# Fitting a nanobody to a bacterial DUF5655 domain-containing protein

This site on a bacterial DUF5655 domain-containing protein mixes acidic and basic side chains with hydrophobic patches and exposed loop backbone. A binder has to cover the oily parts while finding partners for the polar groups it shields from water.

Target sequence: MSGNGGATAEIESFIAEWAGDTEPMRQWFERFYLQLKELADVELQFAARPGVSYSMRPKHARQKDRDLFAIVDVIDDDPAARWLSVCFYEDMITDPDERGELIPGGLAGSDGYCFDMFEDDEKLAHYLMARIAEAAVSASR

Starting nanobody: QLQLVESGGGLVQAGGSMRLSCAASRNIANLVTGWHRQAPGKQRELVAKIRLDGTYYADSVKGRFTISRDNTKNTVYLQMNSLKVEDTAVYYCAALDLNEDELYWGQGTQVTVSS

The two are predicted to dock like this:
């Protein structure tokens, strides 16, 4: 089975070269990457801005008007203390635990419904994996 | 594009308190704003960040420092209580615009904590 195309080599290189004392954030970013890589008909783009952010941007092949269904950002303003921000279109997910916030412009110029993972938080990480799956299903329709 | 100016630094005795201010040249309500610090001979480290309702603090300052924001003044504050000599550093205000992938820094303000 062919893997998802696009920037997989670039993302894997970034994960492999991840420096500093932010290993839990690297591990969760890798988990989100693997989740997205395994989805059928999803292509990944990667926008690297060293010292600012590294942005993983999935798109489902059935999307016509939107160029992505999520953004998984590694925030790199302090490489020794990276953290993750995961954003969605609000209409593509639910937030039953009320963990997210609407951030104007937080989705590559569109309003984003965003979740910040500042620290190692396994419950939040699994909650976000569920939101990513939900957004992918929404994008496939 | 965005200018950040820190103020409020200076000399303080250990155990004392100090409040830093960071005035922005435009609205920052949607940005990730915060404070970093750099002690002599050390790497810059994150102290605190705030975006909307969410805050983050480095372990070394939790319970002692409080970050806050006044959107009507486009100003971010760092209230520092129970100061220790190891808090001595230049403190930098930072603002991150994730939409534009732009990171802005202030010029820094010196905080010196004497024993």
């Amino acid at each position: 089975m062919s893997g998802n195309g696009g920037a997989t080599a670039e993302i894997e290189s970034f994960i492999a070269e991840w420096a500093g004392d932010t290993e839990p954030m690297r591990q969760w970013f890798e988990r989100f990457y693997l989740q997205l890589k395994e989805l059928a008909d999803v292509e990944l783009q990667f926008a690297a801005r060293p010292g600012v952010s590294y942005s993983m941007r999935p798109k489902h092949a059935r999307q016509k008007d939107r160029d992505l269904f999520a953004i998984v950002d590694v925030i790199d303003d302090d490489p020794a203390a990276r953290w993750l921000s995961v954003c969605f279109y609000e209409d593509m997910i639910t937030d039953p635990d009320e963990r997210g916030e609407l951030i104007p412009g937080g989705l590559a110029g569109s309003d984003g419904y965003c979740f910040d993972m500042f620290e190692d938080d396994e419950k939040l990480a699994h909650y976000l994996m569920a939101r990513i799956a939900e957004a992918a299903v929404s994008a496939s329709r | 594009q965005l200018q950040l100016v820190e103020s409020g630094g200076g000399l303080v005795q250990a155990g004392g308190s100090m409040r830093l201010s960071c005035a922005a040249s435009r609205n920052i309500a949607n940005l990730v704003t915060g404070w970093h610090r750099q002690a002599p001979g050390k790497q810059r480290e994150l102290v605190a960040k705030i975006r909307l309702d969410g805050t983050y603090y480095a372990d070394s300052v939790k319970g002692r420092f409080t970050i806050s924001r006044d959107n009507t003044k486009n100003t971010v504050y760092l209230q520092m209580n129970s100061l220790k000599v190891e808090d001595t550093a230049v403190y930098y205000c930072a603002a991150l615009d994730l939409n534009e992938d732009e990171l802005y820094w202030g010029q820094g303000t010196q905080v010196t904590v004497s024993s």

All structures and binding outcomes here come from computed models of the complex, not from measurements. Numbering is sequential along each chain and follows no antibody scheme. Residues belong to the binder unless marked as the target's. Each mutant is made from, and compared with, the best design so far, called the template.

## 1. N30Y/G54V/L103R

Does N30Y/G54V/L103R improve predicted binding?

Yes, and this mutant becomes the template. In CDR1, Y30 extends the old contact with target P104 to target I103. In CDR2, V54 meets target D116 and F118, where glycine had no steady partner. In CDR3, R103 replaces a loosely engaged leucine and hydrogen-bonds to the backbone of target D77. No single replacement can take the credit.

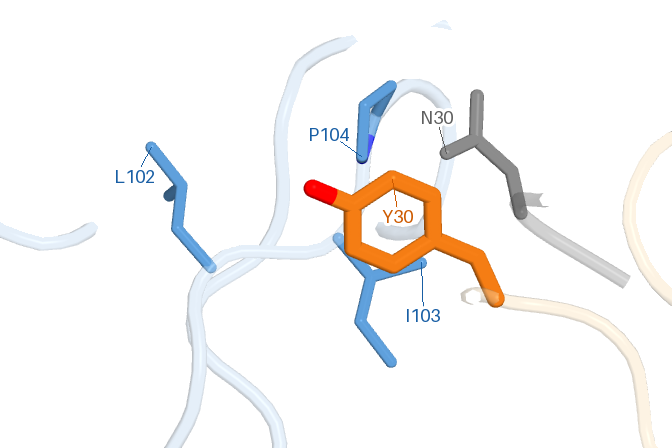
N30Y, with the old side chain gray, the new one orange, and target L102, I103 and P104 blue. Here and below, any dashes link polar atoms that lie close in one sampled model; the text follows the consensus of the predictions, so the two can differ.

## 2. D101M

Is predicted binding enhanced by D101M?

No, it is diminished. Methionine still rests against target R49 and V52, but the salt bridge from this CDR3 position to target R49 is gone, which probably explains the decline.

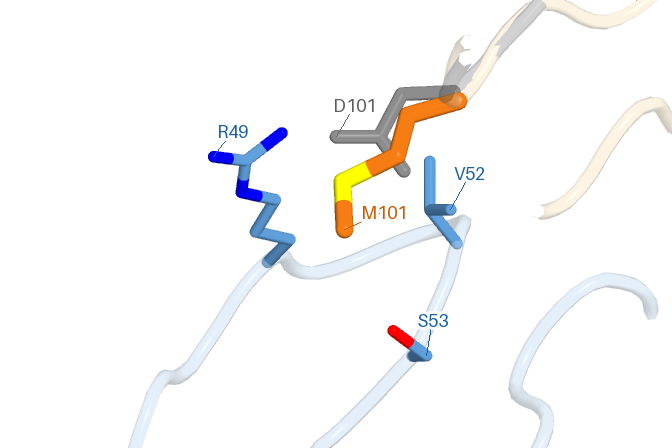
D101M beside target R49, V52 and S53.

## 3. R51W

Put plainly, is R51W predicted to help or harm binding?

It harms it greatly. R51, in CDR2, forms a salt bridge with target D116 and a hydrogen bond with target S85. With tryptophan, the binder cannot be placed reliably, perhaps because a bulky neutral ring cannot reproduce those bonds.

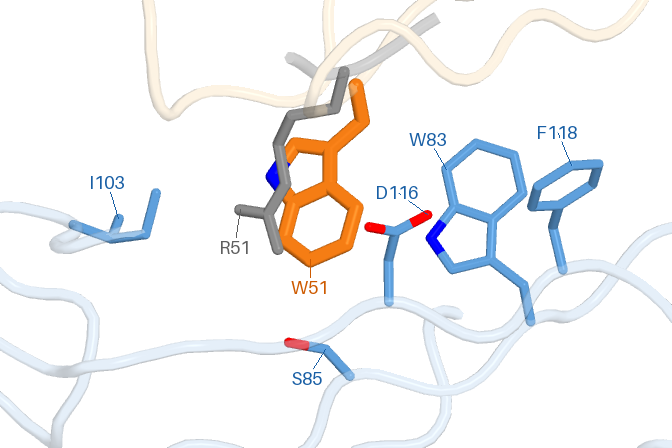
R51W among target W83, S85, D116 and F118.

## 4. N99Q

Does N99Q improve modelled binding?

No, it is roughly neutral, so N99 stays. This CDR3 asparagine hydrogen-bonds to the backbone of target P104, whereas glutamine bonds to that of target G105. Both lie against that glycine, and either amide seems to suit the loop.

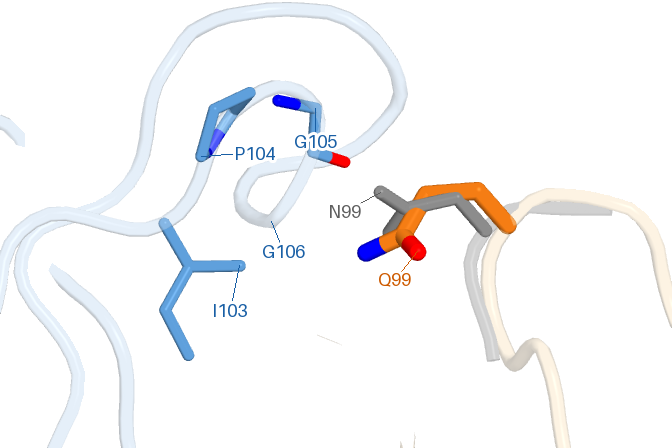
N99Q beside target P104, G105 and G106.

## 5. Y30F

Is computed binding enhanced by Y30F?

No, it is essentially unaltered, and Y30 remains. Both rings cover target I103 and P104, suggesting that the hydroxyl adds little on this nonpolar patch.

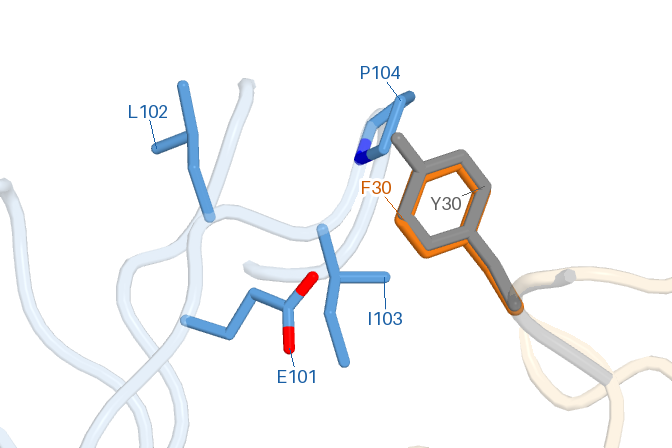
Y30F next to target I103 and P104.

## 6. K49Y/N99H

Does K49Y/N99H help or harm predicted binding?

It harms it severely. In the template, CDR2's K49 pairs with target D77, hydrogen-bonds to the backbone of target A81 and leans on target W83, while N99 holds the target's P104–G105 loop. The mutant has no dependable modelled arrangement, and either replacement could be responsible.

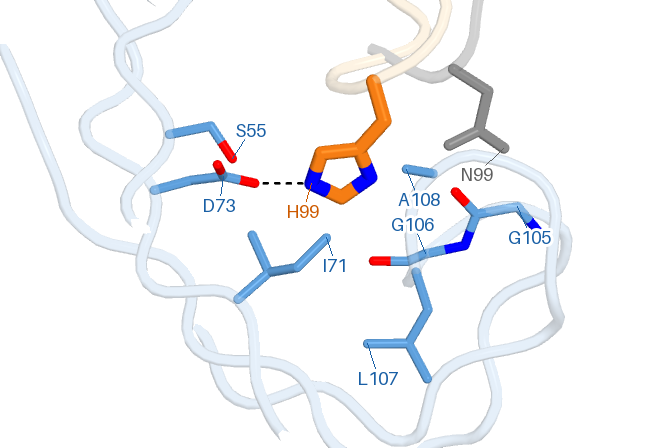
N99H near target G105, G106 and L107.

## 7. R51F/V54G

Does R51F/V54G improve predicted binding?

No, it makes it far worse. The mutant removes the arginine that bonds to target S85 and D116 and the valine that touches target D116 and F118, and its placement becomes uncertain. Given R51W, losing the arginine is a likely cause, though it is not isolated here.

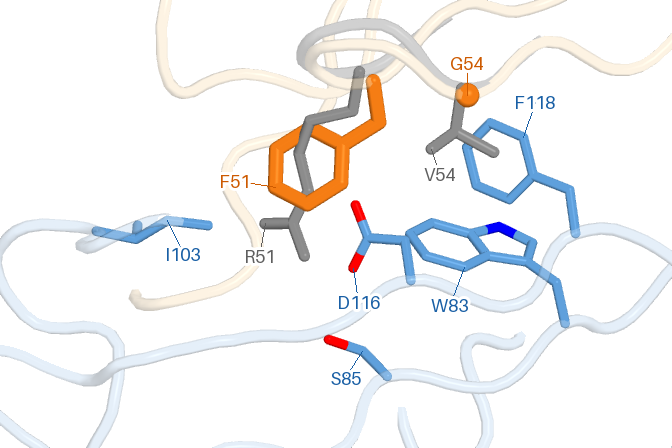
R51F/V54G laid onto the template's pose, near target S85, D116 and F118.

## 8. K49Y

Is modelled binding enhanced by K49Y alone?

No, it is sharply diminished. Even with N99 intact, no convincing complex emerges. Tyrosine could in principle lie against target W83, but it lacks the positive charge that target D77 appears to need.

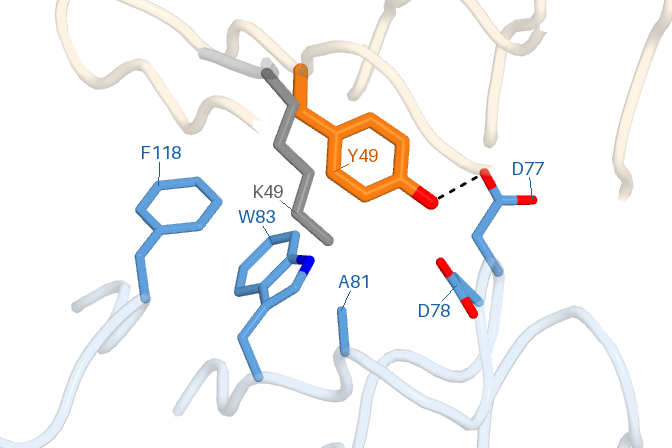
K49Y among target D77, A81 and W83.

## 9. R51G/Y56M/D101L

Is R51G/Y56M/D101L expected to help or harm binding?

It harms it badly. The salt bridges from R51 to target D116 and from D101 to target R49 are no longer possible, and CDR2 loses the ring that covered target A81 and F118. The model settles on no trustworthy arrangement, and the damage cannot be apportioned.

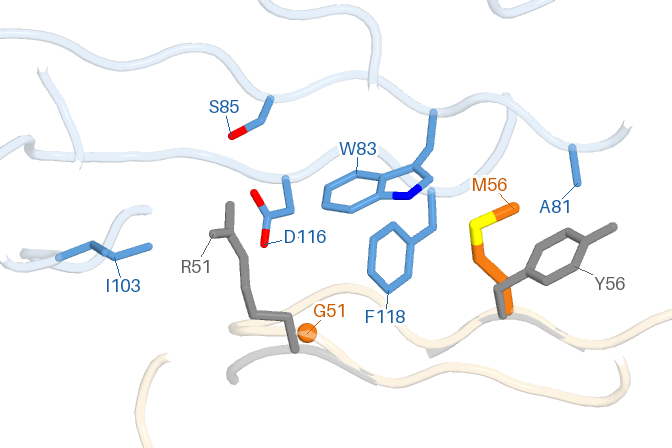
R51G/Y56M laid onto the template's pose, near target A81, S85, D116 and F118.

## 10. D101Y

Does D101Y improve computed binding?

Yes, and it joins the template. Tyrosine keeps contact with target R49 and V52, trading the salt bridge for a hydrogen bond to target R57. Elsewhere, V54 loses touch with target D116. Unlike methionine, tyrosine combines nonpolar surface with a polar tip, which may suit this mixed patch.

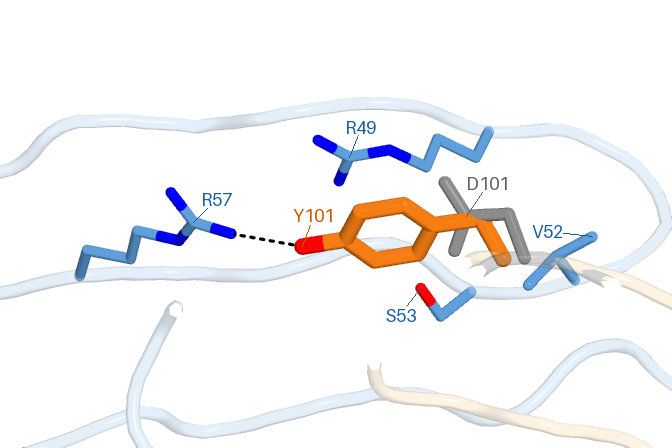
D101Y beside target R49, V52 and R57.

## 11. Y101F

Is predicted binding enhanced by Y101F?

No, it is greatly diminished. The ring still meets target R49 and V52, but the hydrogen bond to target R57 disappears. Only the hydroxyl is removed, so that bond probably matters a great deal.

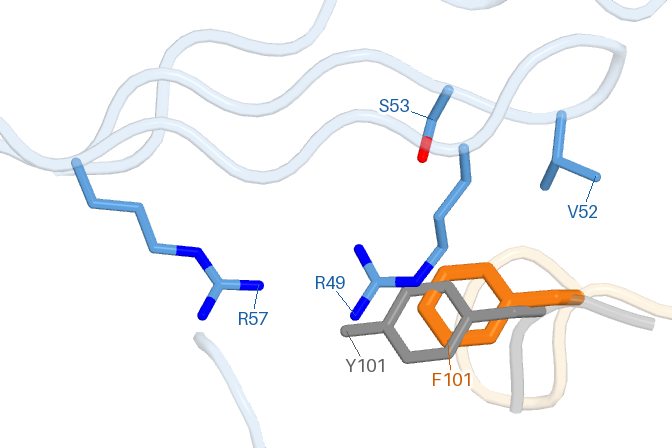
Y101F beside target R49, V52 and R57.

## 12. N99R

Does N99R help or harm modelled binding?

It harms it greatly. Arginine stays against target G105 but loses the backbone hydrogen bond to target P104. Gains elsewhere, by L46 with target D78 and K49 with the backbone of target A81, apparently cannot compensate.

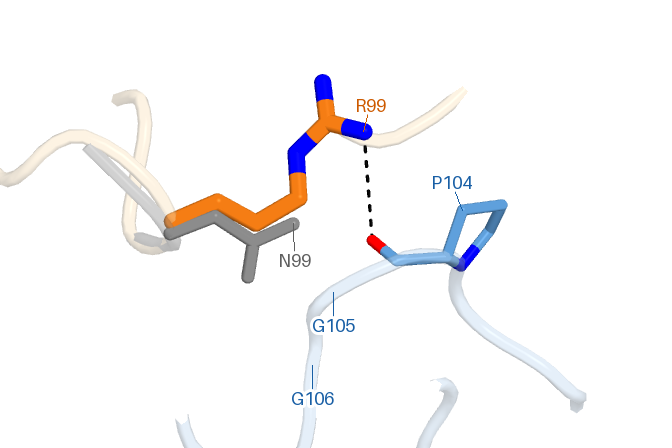
N99R near target P104, G105 and G106.

## 13. I50Y/N99L

Does I50Y/N99L improve predicted binding?

No, it makes it much worse. Position 50 only grazes target F118 before and after, although K49 gains contact with that ring. L99 loses the backbone hydrogen bond and merely brushes target P104 through G106. That makes N99L the likelier cause, but I50Y could also disturb the binder.

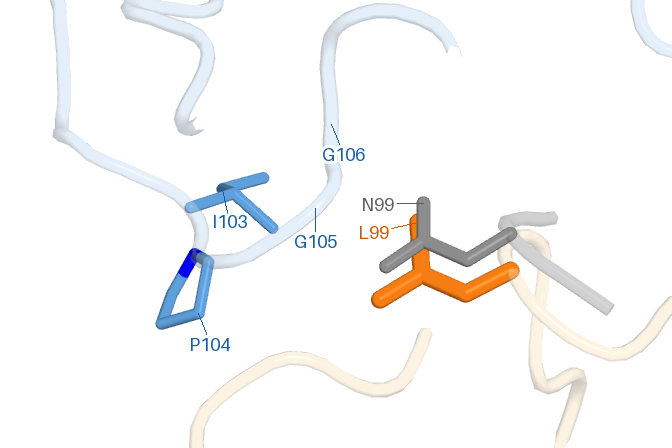
N99L near target P104, G105 and G106.

## 14. Y56I

Is computed binding enhanced by Y56I?

No, it is diminished. Isoleucine keeps target F118 but exchanges target E119 for target W83. Although K49, R51 and L52 gain contacts, K62 loses its salt bridge to target E119 and N99 its backbone hydrogen bond. The tyrosine may help position the wider interface.

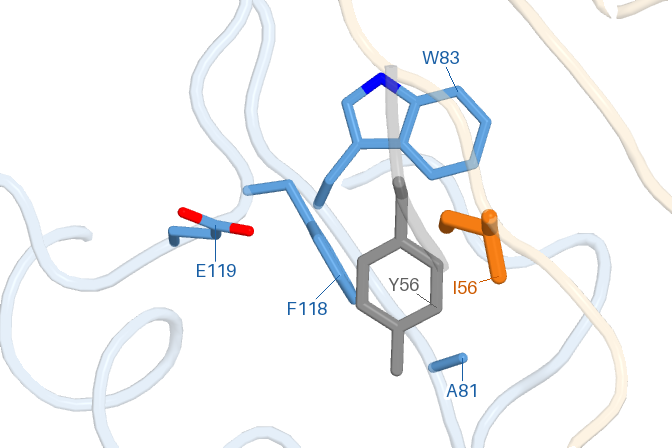
Y56I among target W83, F118 and E119.

## 15. V54G

Put plainly, does V54G help or harm predicted binding?

It helps greatly, and the restored glycine enters the template. Valine rested on target F118, whereas glycine hardly reaches the target. V32 shifts from target W83 to target I75, L46 and K49 settle against target D78 and D77 respectively, and L52 leaves target E101 and I103. These contacts do not clearly explain so large a gain; glycine may let CDR2 turn more comfortably.

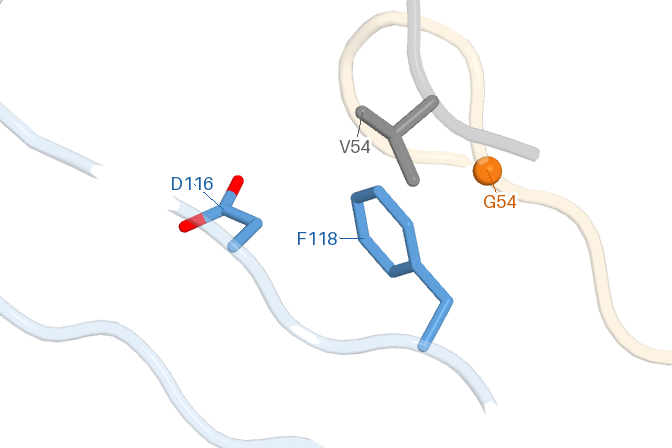
V54G beside target D116 and F118.

## 16. K49R/D53G

Does K49R/D53G improve modelled binding?

Yes, and both replacements are carried forward. The binder's R49 keeps lysine's interactions with target D77, A81 and W83 and also reaches target F118. G53 gives up a faint contact with that ring. V32 returns from target I75 to target W83, L46 and R51 gain hydrogen bonds to target D78 and S85 respectively, and L96 leaves target D77. Arginine's broader surface may help, as may removing a negative charge near an acidic region, but their effects are not separated.

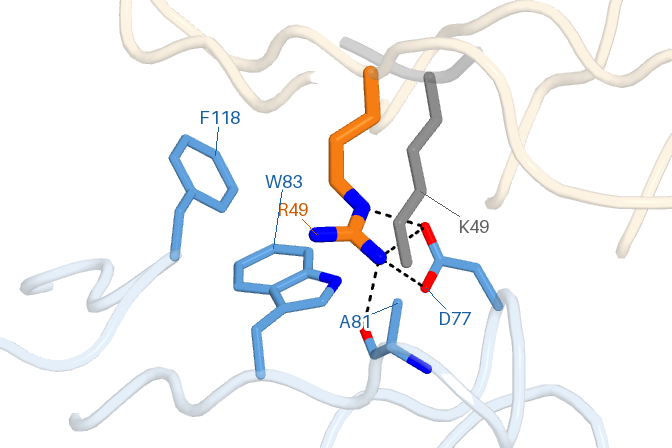
K49R among target D77, A81, W83 and F118.

## 17. R49Q/Y101F

Is predicted binding enhanced by R49Q/Y101F?

No, it is steeply diminished. The binder loses both the charge facing target D77 and the hydroxyl facing target R57, and its position becomes uncertain. Y101F is very damaging alone in an earlier template, so the share due to R49Q is unknown.

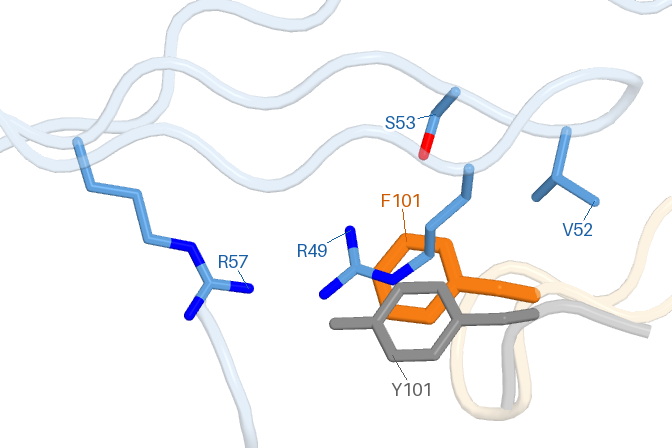
Y101F laid onto the template's pose, near target R49, V52 and R57.

## What this target wants from a binder

The best design is mutant 16, which carries N30Y/K49R/D53G/D101Y/L103R. Its interface is confidently modelled, and its predicted binding is far better than that of the starting nanobody.

Final sequence: QLQLVESGGGLVQAGGSMRLSCAASRNIAYLVTGWHRQAPGKQRELVARIRLGGTYYADSVKGRFTISRDNTKNTVYLQMNSLKVEDTAVYYCAALDLNEYERYWGQGTQVTVSS

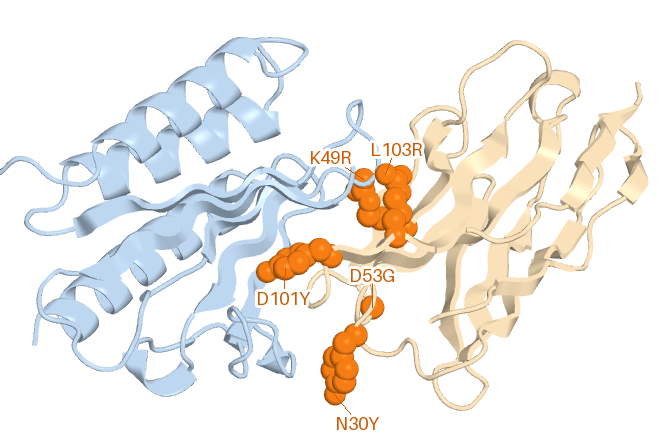
The final complex, with the target pale blue, the binder pale orange, and side chains that differ from the start as orange spheres.

The predictions favor positive charge in CDR2: lysine or arginine at 49 for target D77, and arginine at 51 for target D116 and S85. In CDR3, they favor an amide at 99 for the target's loop backbone and tyrosine at 101, whose hydroxyl reaches target R57. Around these anchors, tyrosine beats isoleucine at 56, glycine beats valine at 54, and either tyrosine or phenylalanine serves at 30.

They argue against aromatic rings at 49 or 51, arginine and probably leucine at 99, and purely nonpolar side chains at 101. In these models, nonpolar contact does not make up for leaving a key polar group on the target without its partner.